# Designing a minibinder for bacterial indole-3-glycerol phosphate synthase

Target sequence: MILPQILEAKAREVAEACAPRASLEEALRKPGLGVIGEIKRASPSRGAFAPHADPAAQLHLYEEGGAAAVSVVTDRTFFHGDPETLQALRPRTSLPLLRKDFLIHPLQVYESRLLGADAVLLLACALEQRALRELLDLARSLGMEALVEVHDEEELRRVLDTSARVLGVNNRDLRDFSVDLTTTRRLVEALDRLGGKDRVLVSESGVRSPEDAEKLARWGADGILVGEALMTDPDPTELLRRLRAAGGTP

Starting binder sequence: MTEAEAIRAWRRLRERIASRYARRVWASFGEPDVDPEEAREYMERKFDELEERYGEETLARLVED

Here is the predicted structure of the unmutated complex.
């Protein structure tokens, strides 16, 4: 048996043997604004902004703050993460774990199951329609979910033509890289027009404050994904609590 | 499809992603200032990591399917 067949067989054994996994969709459908806390220690543009952060300690701070899920960056070279961090966090939490990496190949999906991820990131901006569908369907067949990220209405239309249940709206413009939270408002309105209101929507990028969270919840986001603001705040548990509370304000 | 043909198809796929989508991928990960050449180089290194981990022949075979 060659390596791909072994990896697939092991991933399917894990999928069959495990009790029902933590669901990202279910966590985000609970009343109030769901906060996905991201564990990320570095990036190419910012260097190592949290080089000594202990992922397990950060996880516990997010749990204390009431996170709906935790996103773990697993890219080694550019973000100084690794897949083994996610694997080590699996037994320490019952929260959904989202693998934040660029997945372009089935082997990465099998690997994600074996690491203990509950969901994977898929980027509509970088995956052609057939690849997007195939990776999504594969993840689901292994008992995982996907956060399927879009930047504009064209990508939203493509994703609505898939089995995707959890949509990510990234507020960063792909042309000038500016962040505009109103992107979420516009895409929630588009989602409603296109008949996709039954999907869960997560707003990504640019969320720094309870005021931002309040706006995004009011505009219709079911959740927010927050990274650097939580990783660099001296009291991430309290910030996370405030972000959640802001989403419940009428 | 022959092994050589599958490998060429894989190389075309990685080239297409690196030339068309690299800046988008890095922007999605919060990288605001990556110019096109840097973004391409970063994506090429990502593909190099995949090939080191799994092997080009193995990656090519699965993409074909």

All structures and outcomes here come from computational prediction, not from laboratory measurement.

## Along helix 2

Mutant 1. The starting binder is the first template. Its Tyr42, in helix 2, rests against the target's Pro44 and Phe78. What does Y42A do?

Result: The modelled interaction gets stronger, and Y42A joins the template. Ala42 still touches Phe78, while binder Trp26 gains contact with target Asp75, and binder Ala27 and Phe29 gain backbone hydrogen bonds to target Arg172 and Lys40. Removing the ring may let helix 1 settle closer.

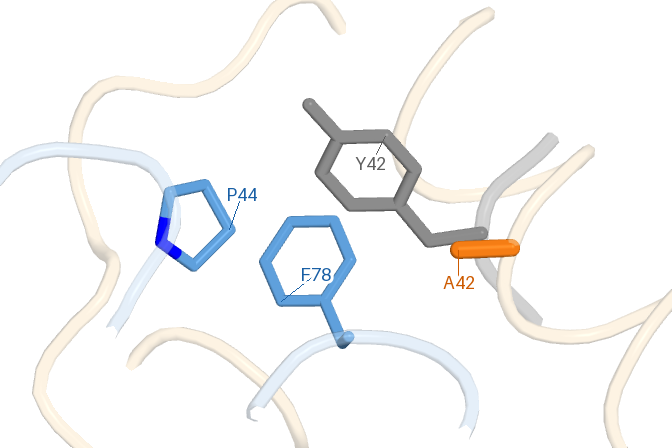
Y42A beside target Pro44 and Phe78, with the old side chain in gray, the new one in orange and target residues in blue. In every panel, a dashed line is a polar contact in that particular model; only those that persist from model to model count as bonds in the text.

Mutant 2. Binder Arg53, in helix 2, forms a salt bridge with target Glu111. How does R53S fare?

Result: The change is predicted to be neutral, and the template keeps arginine. Ser53 only grazes target Met1, so the salt bridge appears dispensable.

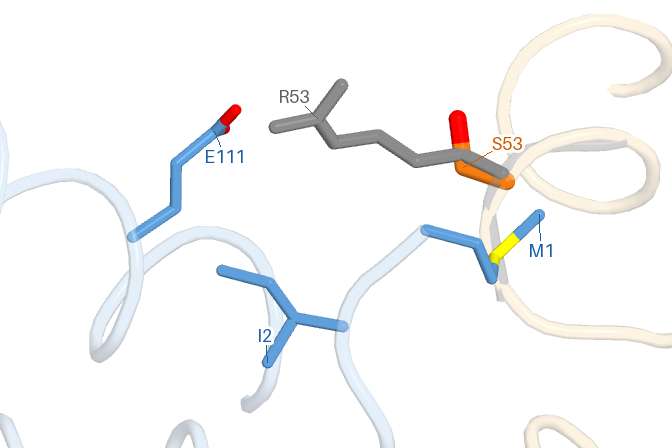
R53S with target Met1, Ile2 and Glu111.

Mutant 3. Binder Glu49, also in helix 2, lies against target Arg76 and pairs with its charge. What follows from E49P?

Result: It is predicted to be strongly deleterious and is dropped. The binder can no longer be placed reliably on the target. Proline lacks both the charge and a backbone amide hydrogen, so it probably distorts the helix as well as removing the salt bridge.

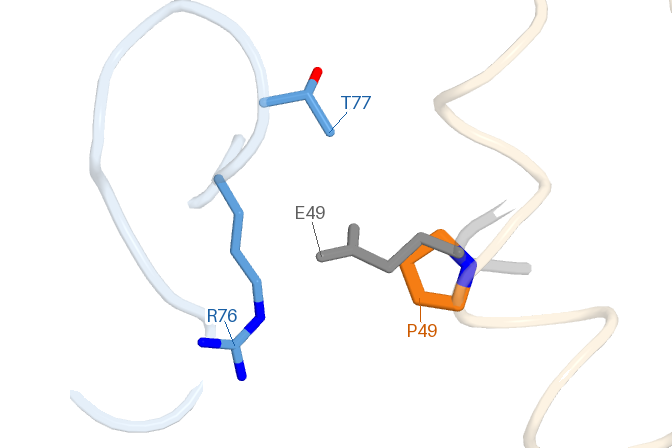
E49P laid onto the template's pose, near target Arg76 and Thr77.

## The ends of helices 1 and 2

Mutant 4. Binder Ser28, late in helix 1, touches target Leu123, hydrogen bonds to Glu149 and His151, and makes a backbone hydrogen bond to Asn170. What is the effect of S28N?

Result: The modelled interaction gets much weaker, so serine stays. No dependable arrangement of the complex emerges. Asparagine can also form hydrogen bonds, but is probably too large for the space that the serine hydroxyl occupies.

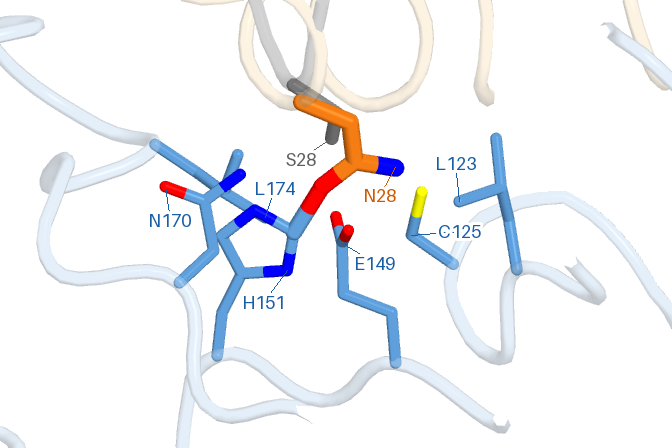
S28N among target Leu123, Glu149, His151 and Asn170.

Mutant 5. Binder Arg53 still pairs with target Glu111. What happens with R53Y?

Result: This change is computed to be highly unfavorable and is set aside. The binder's position becomes uncertain. Since serine gives up the same salt bridge harmlessly, the likelier cause is the bulky, rigid ring.

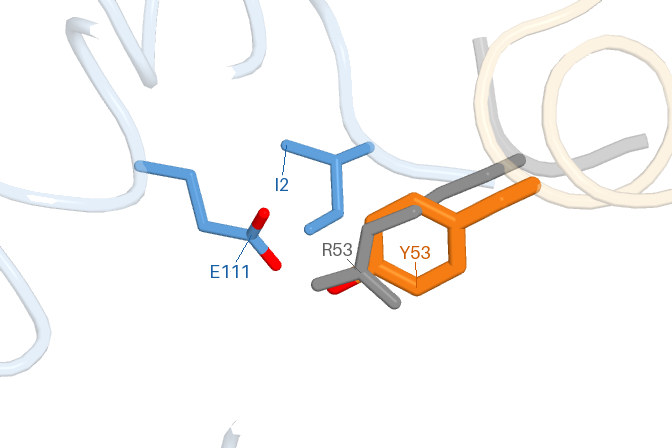
R53Y near target Ile2 and Glu111.

Mutant 6. Binder Leu50, in helix 2, sits against target Ile104 and Gln108, while Asp65 in the binder's tail just brushes target Arg130. How does L50S+D65L compare with the template?

Result: The pair is predicted to diminish binding sharply, and neither change is kept. There is no trustworthy model of the new contacts. Losing the nonpolar packing of Leu50 is a plausible cause, but the two effects cannot be separated.

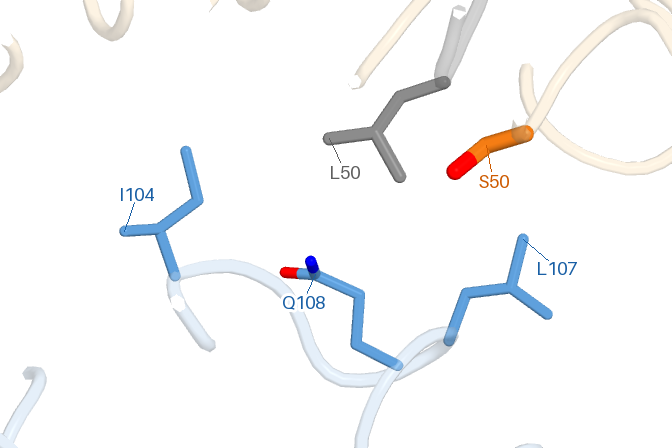
L50S with target Ile104, Leu107 and Gln108.

Mutant 7. Binder Phe29 ends helix 1, nestling among target Phe79, Lys100, Asp101, Phe102, Leu121 and Leu123, with a backbone hydrogen bond to Lys40. What does F29L do?

Result: It is predicted to be strongly deleterious, and the template is unchanged. The model finds no convincing placement. Leucine may fill this largely hydrophobic pocket less fully than phenylalanine, at a cost this template cannot absorb.

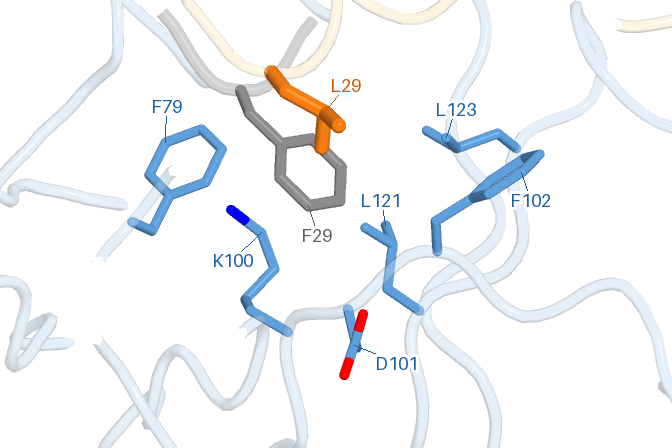
F29L among target Phe79, Lys100, Asp101, Phe102, Leu121 and Leu123.

## Helix 3, the tail and the central contacts

Mutant 8. Binder Ala18, in helix 1, has no consistent contact with the target, while Val63 in the tail leans on target His105. What comes of A18G+V63L?

Result: The modelled interaction gets far weaker, and both changes are discarded. The bound arrangement is unresolved. Glycine could loosen the helix, or leucine could fit poorly against His105, but this mutant cannot distinguish the two.

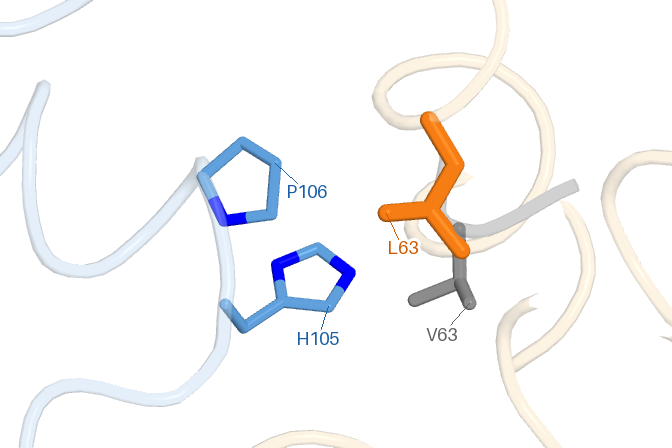
V63L beside target His105 and Pro106.

Mutant 9. Binder Phe29 occupies the pocket around target Phe79 and Phe102, and binder Leu62, in helix 3, touches target His105 and Leu107. What is the effect of F29L+L62Y?

Result: The pair is predicted to boost binding, and both changes enter the template. Leu29 retains contact with target Phe79, Lys100 and Asp101 but loses the rest of the pocket. Tyr62 keeps the contacts of Leu62, reaches target Pro4 and hydrogen bonds to Glu8.

Because F29L alone is computed to be highly unfavorable, L62Y appears to compensate, perhaps through its longer reach and its hydroxyl. L62Y is not tested alone, so there is no evidence that Leu29 itself helps.

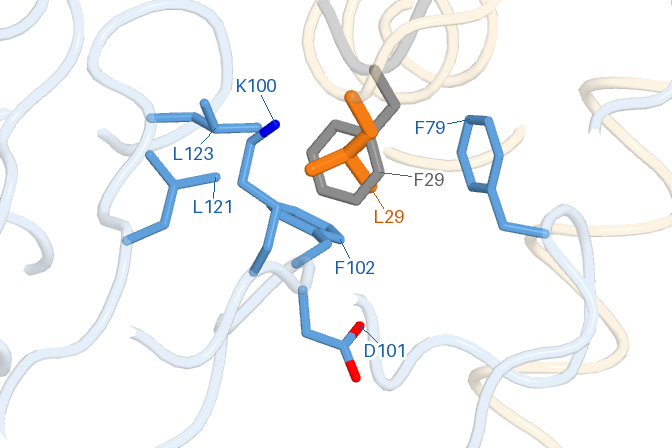
F29L, as part of F29L+L62Y, with target Phe79, Lys100, Asp101, Phe102, Leu121 and Leu123.

Mutant 10. Binder Lys46, in helix 2, forms salt bridges with target Asp75 and Asp101 and lies against Phe102. How does K46R fare?

Result: The swap is computed to be very unfavorable, so lysine remains. Arg46 keeps both salt bridges and hydrogen bonds to the Phe102 backbone. Elsewhere, binder Arg45 loses target Thr77 and binder Tyr62 gains target Pro106. These contacts do not explain so large a drop, though the broader guanidinium group may fit less comfortably.

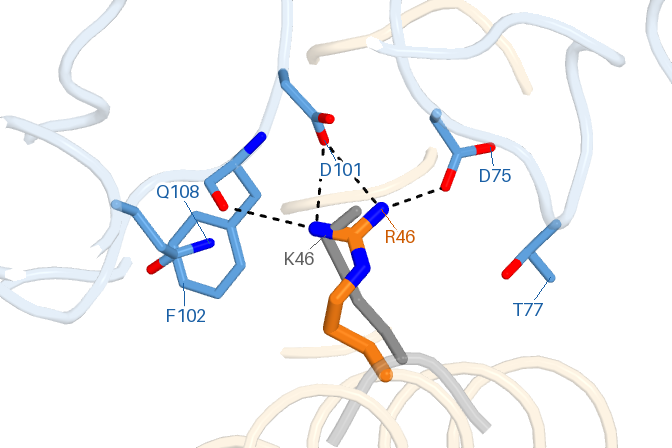
K46R with target Asp75, Thr77, Asp101 and Phe102.

Mutant 11. In binder helix 1, Leu13 skims target Ile104, while Ser28 touches target Leu123 and hydrogen bonds with His151 and Asn170. What happens with L13M+S28D?

Result: Predicted binding diminishes greatly, and the pair is not retained. No reliable complex is obtained. Aspartate would put a negative charge near target Glu149 and, like asparagine, may crowd the site, although L13M could also contribute.

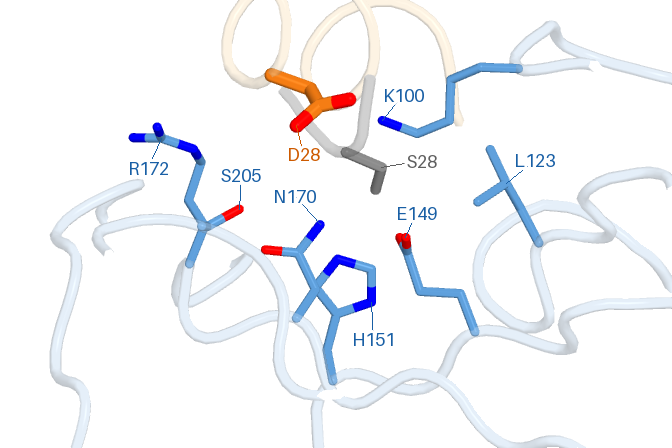
S28D laid onto the template's pose, among target Leu123, Glu149, His151 and Asn170.

Mutant 12. Binder Leu59, in helix 3, presses against target His105 and makes a backbone hydrogen bond to it. What does L59S do?

Result: The modelled interaction gets much weaker, and leucine stays. The binder has no well-defined placement. Serine could make the same backbone bond, which suggests that the hydrophobic side chain matters, either for covering His105 or for positioning helix 3.

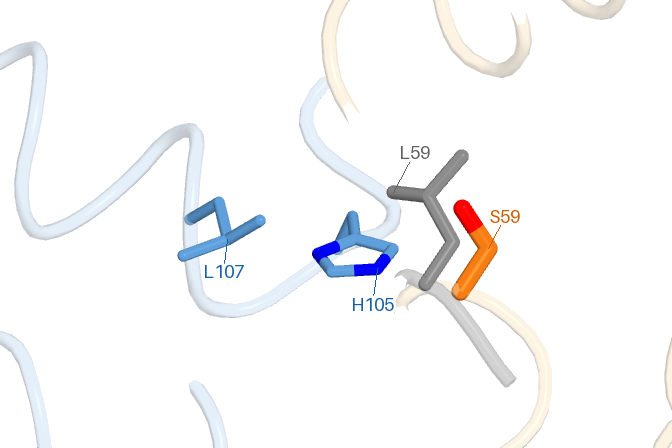
L59S near target His105 and Leu107.

## The middle of helix 1 and the rim of the interface

Mutant 13. Binder Leu13 makes only glancing contact with target Ile104. What follows from L13I?

Result: It is predicted to be deleterious and is left out. Ile13 has no lasting target contact, binder Val63 loses target His105, and binder Arg61 picks up target Met1. Beta-branched isoleucine suits helices less well and may shift the binder's own packing.

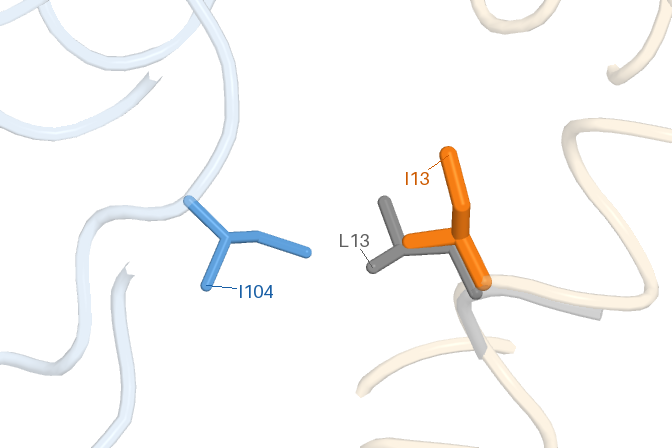
L13I beside target Ile104.

Mutant 14. Binder Arg16, in helix 1, makes a salt bridge with target Glu128. What is the effect of R16E?

Result: Reversing the charge is computed to be highly unfavorable, so arginine is retained. Glu16 sits near Glu128, probably turning attraction into repulsion. Farther away, binder Tyr62 and Val63 lose their contacts with target Pro4 and His105, respectively.

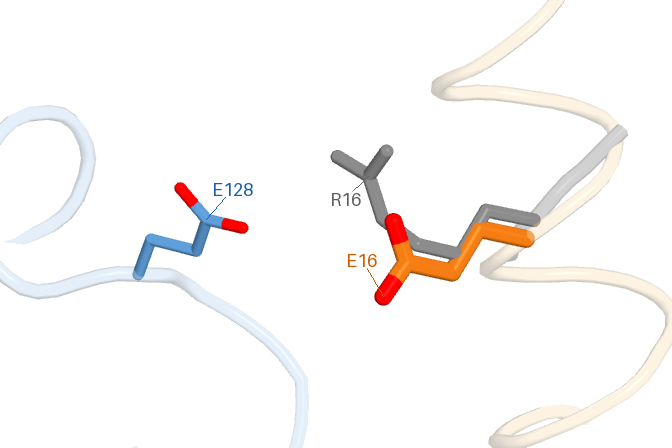
R16E with target Glu128.

Mutant 15. Glu64, in the binder's tail, hardly reaches target Arg130. How does E64V fare?

Result: The change is predicted to be beneficial and joins the template. Val64 settles against target Pro106, Arg130, Ala131 and Glu134. Binder Val63 gains a backbone hydrogen bond to target His105, although binder Tyr62 lets go of target Glu8 and His105. Valine probably suits the nonpolar surface of the proline and alanine, and avoids bringing a negative charge toward Glu134.

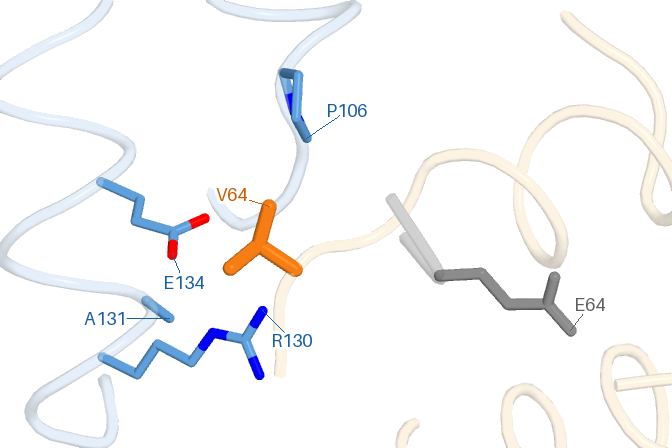
E64V, with the old binder laid onto the new pose, beside target Pro106, Arg130, Ala131 and Glu134.

Mutant 16. Binder Tyr54, in helix 2, lies against target Leu7 and Leu107. What happens with Y54V?

Result: The modelled interaction gets weaker, and tyrosine stays. Val54 loses Leu7 and only brushes Leu107. Binder Arg45, Lys46 and Glu49 also lose packing against target Thr77, Phe102 and Arg76, while binder Leu13 gains target Ile104. Valine seems too short to keep helix 2 seated against the leucines.

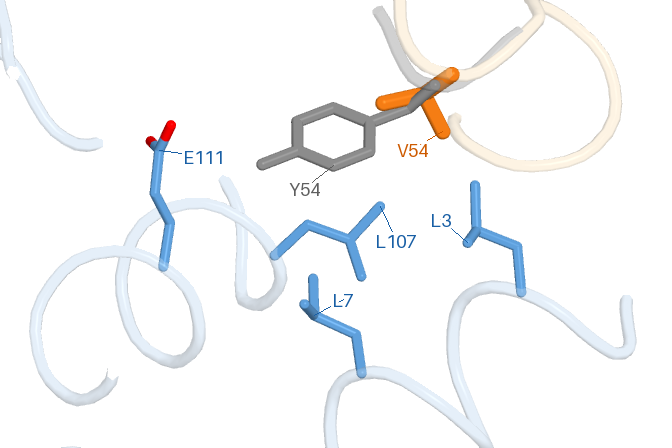
Y54V with target Leu3, Leu7, Leu107 and Glu111.

## The whole interface

The best design is mutant 15, which carries F29L+Y42A+L62Y+E64V. Its modelled interaction is much stronger than that of the starting binder, and its interface is predicted with confidence.

Final binder sequence: MTEAEAIRAWRRLRERIASRYARRVWASLGEPDVDPEEAREAMERKFDELEERYGEETLARYVVD

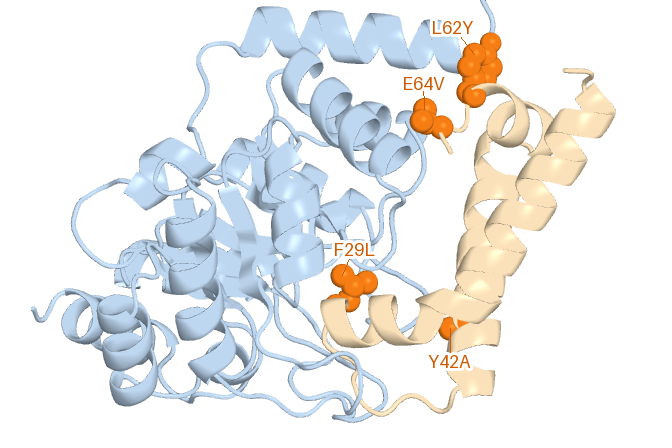
The final complex, with the target in pale blue, the binder in pale orange and the side chains that differ from the start as orange spheres.

On binder helix 1, the predictions favor a positive Arg16 opposite target Glu128 and a small, polar Ser28 beside target Glu149 and His151. Position 29 holds a hydrophobic side chain against target Phe79, but leucine succeeds there only in designs that also have Tyr62. On helix 2, they favor a small Ala42 by target Phe78, lysine rather than arginine at 46 between target Asp75 and Asp101, and a large Tyr54 against target Leu7 and Leu107. In helix 3 and the tail, they favor Leu59 on target His105, Tyr62 near target Pro4, and a nonpolar Val64 by target Pro106 and Ala131.

The predictions argue against several choices in the binder: isoleucine at 13, a negative charge at 16, added bulk at 28, proline at 49, and shorter side chains at 54 or 59. Position 53 can give up its salt bridge for serine, but tyrosine is best avoided there.